User: The target is a phosphopantetheine binding protein from Nocardiopsaceae.

Target sequence: MTGPPWADAERDSRATAAWIAGLYAHILEVGDVSADSDFFVLGGTSLLAMRLLDTIAETTGTRIPVRAFYHATRVSELAREVDARLPDATRGA

Starting minibinder: SLSRREVRAVVDEAARERILEVLDRIGDDEDGEAEAIRIDELYLRYQRRFIRERGEGTEAEVLAFILEQARRD

Predicted structure:
Amino acid sequence: MTGPPWADAERDSRATAAWIAGLYAHILEVGDVSADSDFFVLGGTSLLAMRLLDTIAETTGTRIPVRAFYHATRVSELAREVDARLPDATRGA
Amino acid sequence: SLSRREVRAVVDEAARERILEVLDRIGDDEDGEAEAIRIDELYLRYQRRFIRERGEGTEAEVLAFILEQARRD
């Protein structure tokens, strides 16, 4: 699992969503995850959700609040929550 | 009547709604995480009890059952 693509380039919301979809696929052990996929519809549990949020925090340095995740359980929604909390611009800024 | 998979989906949605209510009250920190996990496990018990006692039912019947169980707890 590579790190988020924007770590080396300008942020793109579709790139964040693709990375999140990969996390859903990995943690839930499913193969067909799209931007509209819902974590709990795919078989996620609250325990797995905490692992997801831990992974995001370890990778990005930013902890998504549990409440925010439960309001943003689709890949695209979570990607927006991640983007909203990231430091501005690339590492070179 | 709902299939078992559909019953699970209804119960999972109810658990998520309950989790959100609790998180609004107690917050998003480690206490919120523990409560989300506990509620998830509790609602799985309600689902198992529903299946054992009723076998099947409509969405409305599942939700009414869950609400009654939760009020007793």

Expert: Every structure and every effect on binding described here comes from computation, not from experiment.

User: In the binder's first helix, Ile19 packs on the target's Tyr70 and Asp24 forms a salt bridge with its Arg67. If the binder acquires Ile19Leu and Asp24Glu, which direction would binding move?

Expert: Sharply downward, most likely. No reliable bound arrangement emerges. Both mutations preserve chemical character, so side-chain shape or reach may matter here, though either could be responsible. The starting design remains the incumbent.

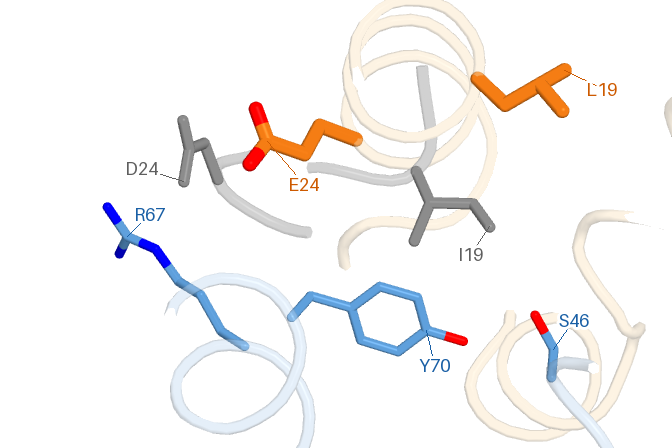
Ile19Leu and Asp24Glu near the target's Ser46, Arg67 and Tyr70, with old side chains gray, new ones orange and target residues blue. Dashes in these pictures mark polar contacts in a single prediction; the text follows the consensus of the predictions, so the two can differ.

User: Leu23, in the same helix, rests against the target's Arg67 and Tyr70. Should Leu23Tyr be avoided?

Expert: In this design, yes: predicted binding drops steeply, and the binder's placement becomes uncertain. Tyrosine's hydroxyl may lack room or a hydrogen-bonding partner there.

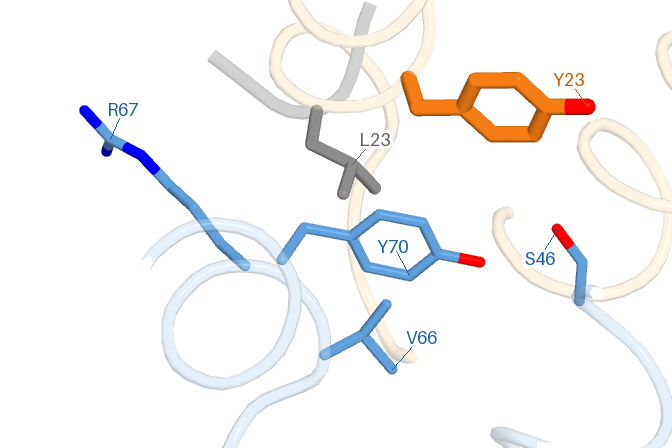
Leu23Tyr with the target's Ser46, Val66, Arg67 and Tyr70.

User: Also in the first helix, Arg16 packs on the target's Phe40, and Leu20 on its Tyr70 and His71. How would binding shift with Arg16Val and Leu20Ile?

Expert: It would likely weaken greatly, with no dependable docking. Valine lacks arginine's reach, and both new residues branch close to the backbone, which helices tend to disfavor. Their effects can't be separated.

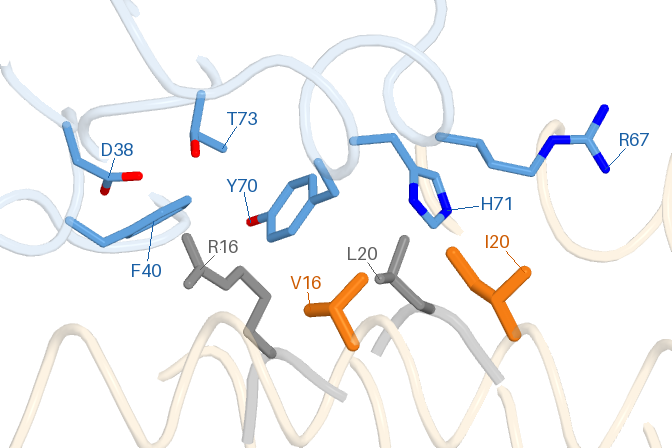
Arg16Val and Leu20Ile with the target's Phe40, Tyr70 and His71.

User: At those same aromatic contacts, will Arg16Lys and Leu20Asn let the binder engage the target more strongly?

Expert: No, far less strongly, the prediction says, and the binding mode is unresolved. Lysine keeps the charge but loses the flat guanidinium group that can lie against a ring, while asparagine makes a hydrophobic contact polar. Either could hurt.

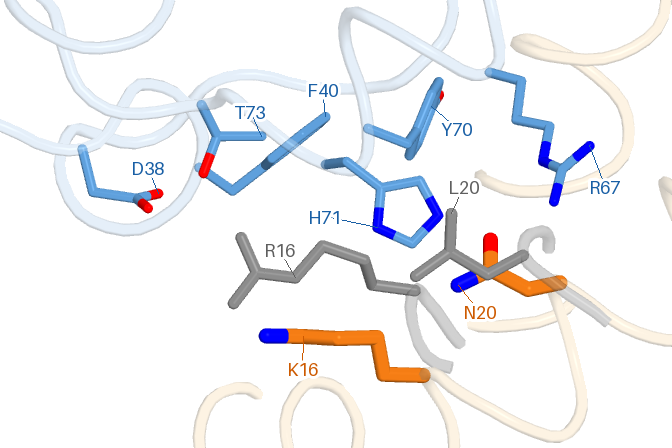
Arg16Lys and Leu20Asn with the target's Phe40, Tyr70 and His71.

User: Quick question: Arg16 lies on the target's Phe40, and the backbone of Ala36, in the binder's second helix, hydrogen-bonds to its Ser46. Do Arg16Met and Ala36Trp together make it bind better?

Expert: No, it is expected to bind much worse, and no convincing complex forms in the model. Tryptophan may be too bulky where the backbone comes so close, but the loss of arginine could also explain it.

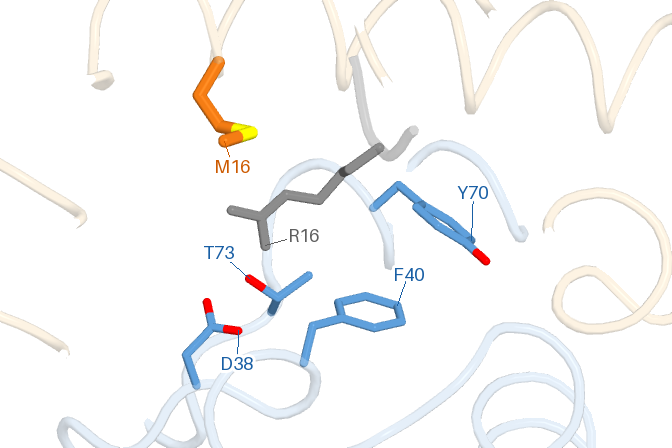
Arg16Met with the target's Asp38, Phe40 and Tyr70.

User: Suppose the incumbent takes Arg16Glu alone, at that contact with the target's Phe40. Which way would binding move?

Expert: Far downward, most likely, with the binder finding no settled position. This isolates position 16. Glutamate is shorter and oppositely charged, so it may lose the aromatic packing and be repelled by the target's nearby Asp38.

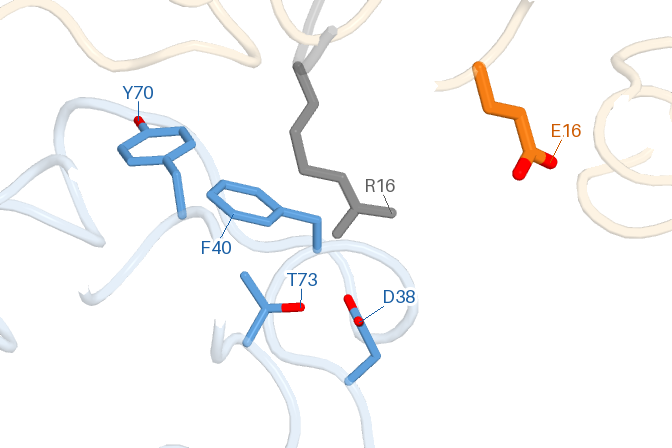
Arg16Glu with the target's Asp38, Phe40 and Tyr70.

User: Ile37, in the second helix, packs against the target's Ser46 and Leu47. Should Ile37Thr be avoided?

Expert: Yes, computed binding falls heavily, and the model can't place the binder with confidence. Threonine is smaller and more polar, so it probably covers this largely hydrophobic patch poorly.

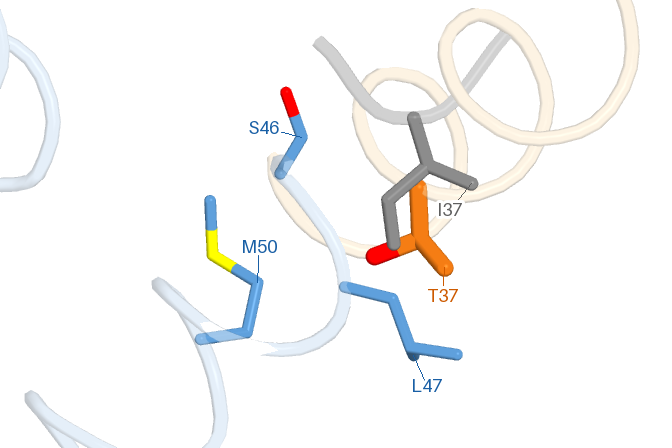
Ile37Thr with the target's Ser46, Leu47 and Met50.

User: One turn further along, the binder's Asp40 touches the target's Ser46 and hydrogen-bonds to its backbone. How would binding shift with Asp40Ala?

Expert: It would probably strengthen. Ala40 packs on the target's Ser46 and Leu47. The binder's Asp12 now meets Thr45 and hydrogen-bonds to both the backbone and side chain of Ser46, while its Leu20 loses touch with His71. A plausible reading is that alanine suits the surface beside Leu47 and frees Ser46 for a better-placed aspartate. This variant becomes the incumbent.

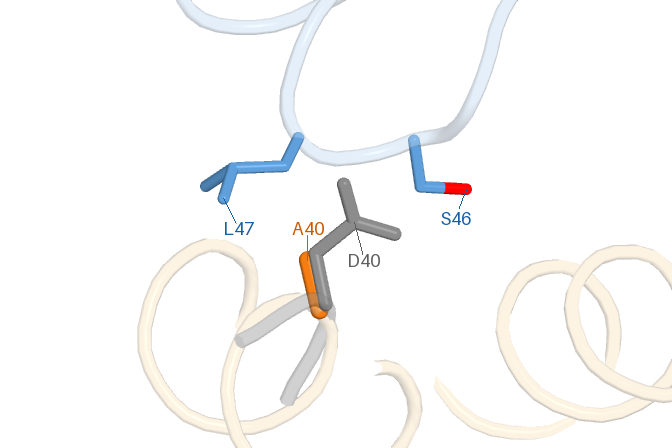
Asp40Ala with the target's Ser46 and Leu47.

User: Leu23 now packs on the target's Val66 and Arg67, while Leu42, in the second helix, has no consistent target contact. Will Leu23Pro and Leu42Arg let the binder engage more strongly?

Expert: No, much less strongly in the prediction, which yields no trustworthy complex. Proline tends to break helices, and arginine could disturb the binder's own packing, so the damage may lie in the fold.

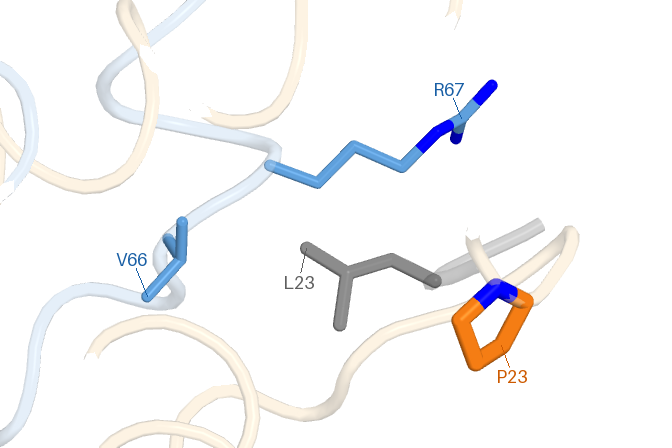
Leu23Pro with the target's Val66 and Arg67.

User: Quick question: with Leu23 on the target's Val66 and Arg67, and Ile37 now on its Met50, do Leu23Phe and Ile37Tyr make the binder bind better?

Expert: Yes, predicted binding goes up, and both mutations carry forward. Phe23 keeps leucine's partners, Tyr37 spans the target's Leu47 and Met50, and Ala40 also reaches Met50. Meanwhile, the binder's Leu20 stops touching Arg67, and its Asp28 loses a hydrogen bond to that residue's backbone. Larger rings probably cover the hydrophobic surface more fully, though neither can be credited alone. The earlier tyrosine at 23 had an extra hydroxyl and sat in a different background.

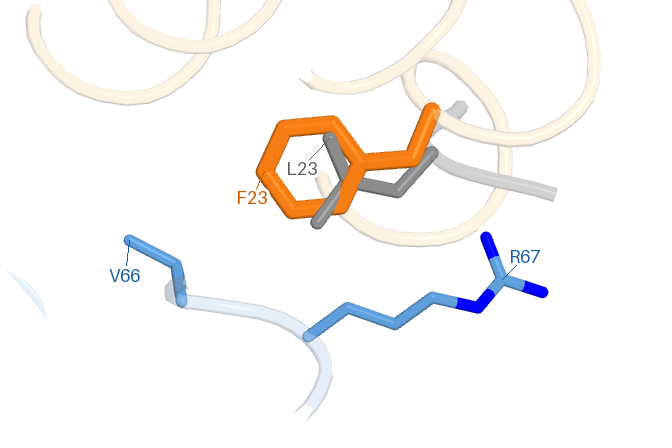
Leu23Phe with the target's Val66 and Arg67.

User: Ile19 still packs on the target's Tyr70, and Tyr37 on its Leu47 and Met50. If the incumbent acquires Ile19Gln and Tyr37Gln, where would binding go?

Expert: Steeply downward, most likely, with no clear docked position. Both mutations put a polar amide against hydrophobic surface, which probably costs packing, though the share of each is unknown.

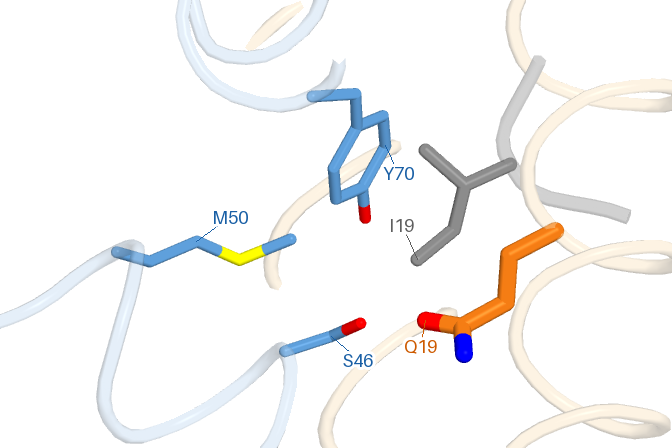
Ile19Gln with the target's Ser46, Met50 and Tyr70.

User: Phe23 contacts the target's Val66 and Arg67, and Ala40 its Ser46, Leu47 and Met50. Should the pair Phe23Leu and Ala40Asp be avoided?

Expert: Yes, modelled binding drops a long way, and the complex becomes uncertain. These reversions leave Tyr37 as the only difference from the start, so it appears insufficient alone. Restoring a charge beside the target's Leu47 and Met50 may be costly, consistent with the earlier Asp40Ala result, and losing the ring could add to that.

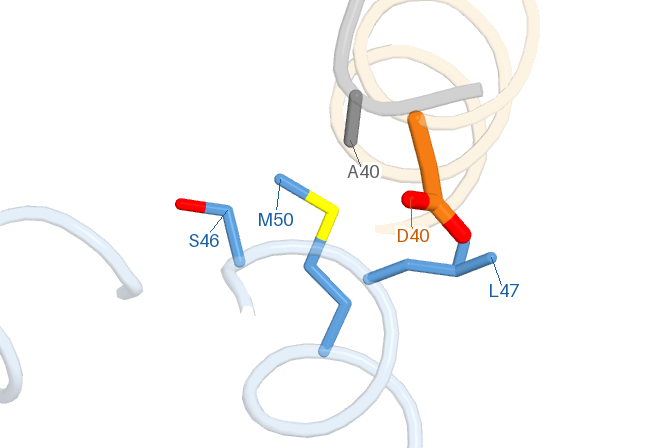
Ala40Asp with the target's Ser46, Leu47 and Met50.

User: Ile19 lies against the target's Tyr70, and Asp28, in a binder loop, just grazes its Pro65 and Arg67. How would binding shift with Ile19Val and Asp28Trp?

Expert: It would likely weaken a great deal, and no firm binding mode appears. Valine offers Tyr70 less surface, while tryptophan adds bulk and removes a negative charge near Arg67. Either might be the cause.

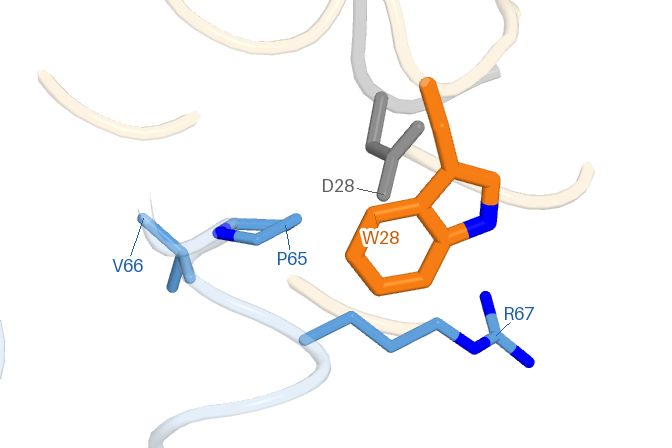
Asp28Trp with the target's Pro65, Val66 and Arg67.

User: Asp12, in the first helix, packs on the target's Thr45 and Ser46 and hydrogen-bonds to the latter. Will Asp12Leu let the binder engage more strongly?

Expert: No, it is predicted to engage far less strongly, with its placement in doubt. Leucine is similar in size but its side chain cannot hydrogen-bond, which suggests that the polar link to Ser46 anchors the binder.

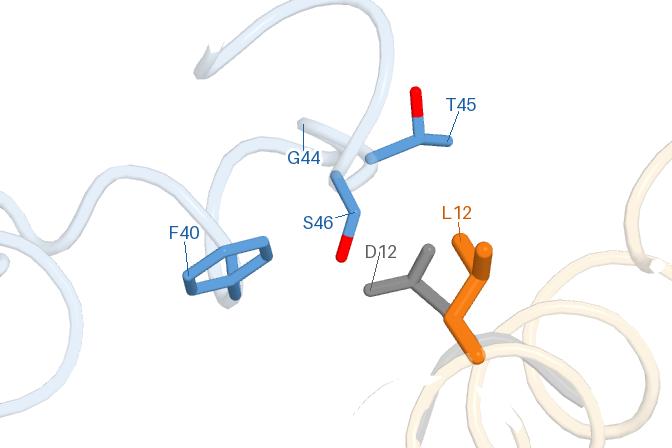
Asp12Leu with the target's Phe40, Gly44, Thr45 and Ser46.

User: Quick question: Arg16 now packs on the target's Phe40 and Tyr70, and Glu33, in the second helix, touches its Val66 and hydrogen-bonds to that backbone. Do Arg16Met and Glu33Lys improve binding?

Expert: No, expected binding is much worse, and the model gives no credible arrangement. Lysine cannot accept a backbone hydrogen bond and brings positive charge near the target's Arg67. Methionine also gives up the guanidinium, so the cause stays ambiguous.

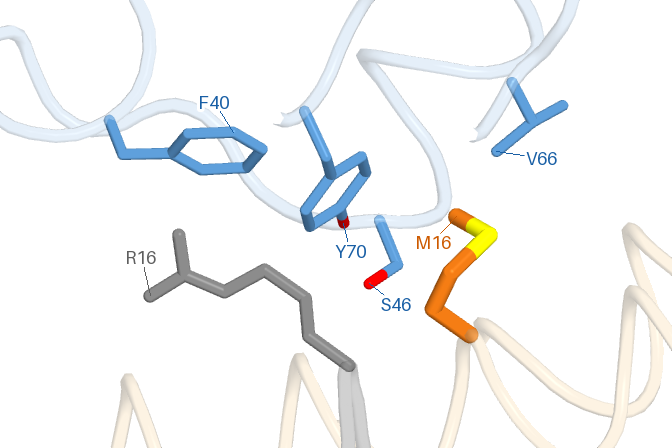
Arg16Met with the target's Phe40, Val66 and Tyr70.

User: Back to Asp12 and its contacts with the target's Thr45 and Ser46. If the incumbent acquires Asp12Arg, which direction would binding move?

Expert: Strongly downward, most likely. Arg12 packs on the target's Phe40 and Thr45 and hydrogen-bonds to the Phe40 backbone, but the bonds to Ser46 vanish. The binder's Arg8 also leaves Thr45, and its Arg16 leaves Phe40. The new arginine seems to displace useful neighbors and, like leucine, cannot replace aspartate as a hydrogen-bond acceptor.

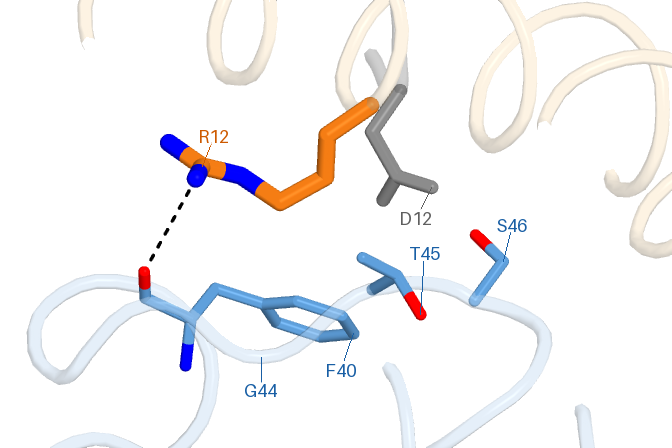
Asp12Arg with the target's Phe40, Gly44, Thr45 and Ser46.

User: Val7, in the first helix, makes no lasting target contact, and Leu44, in the second, only brushes the target's Leu47. Should Val7Ile and Leu44Ala be avoided?

Expert: No, together they boost predicted binding, and this variant becomes the incumbent. Ile7 still has no steady partner on the target, and Ala44 still only brushes Leu47, so the contacts don't explain the gain.

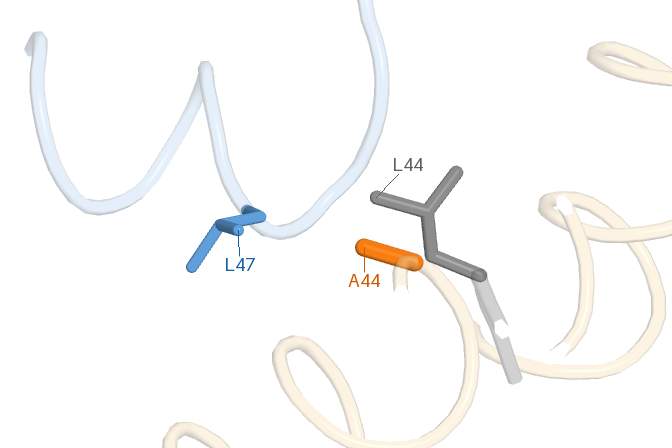
Leu44Ala with the target's Leu47.

User: Which design is best overall?

Expert: That last variant, which carries Val7Ile, Leu23Phe, Ile37Tyr, Asp40Ala and Leu44Ala. It is predicted to bind far better than the start, with a confidently modelled interface.

Final sequence: SLSRREIRAVVDEAARERILEVFDRIGDDEDGEAEAYRIAELYARYQRRFIRERGEGTEAEVLAFILEQARRD

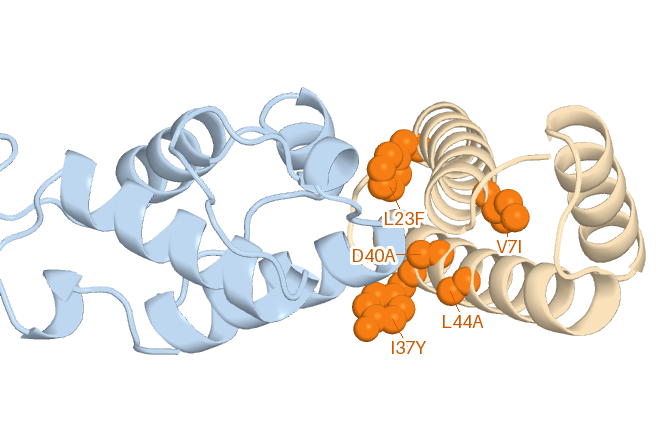
The final complex, with the target pale blue, the binder pale orange and side chains that differ from the start as orange spheres.

User: What does this target want from a binder?

Expert: The predictions favor hydrophobic packing bordered by well-placed polar contacts. On the binder's first helix, Asp12 hydrogen-bonds to the target's Ser46, Arg8 meets its Gly43 and Thr45, and Arg16 lies against its Phe40 and Tyr70. Ile19 and Leu20 also cover Tyr70, and Phe23 packs on Val66 and Arg67. The binder's acidic Asp24 and Asp28 both form salt bridges with that arginine.

On the second helix, Glu33 hydrogen-bonds to the backbone of the target's Val66. The patch around its Leu47 and Met50 appears to suit a large ring at binder position 37 and a small nonpolar residue at 40, with Glu41 also touching Leu47.

The predictions disfavor losing Asp12 or Arg16, returning aspartate to position 40, and putting a small polar residue at 37. Tyrosine at 23 also fares badly in the starting design. Changes at 19, 20, 24, 28, 33 and 36 appear only in losing pairs, so keeping the original residues there is prudent, though the evidence for each is weaker.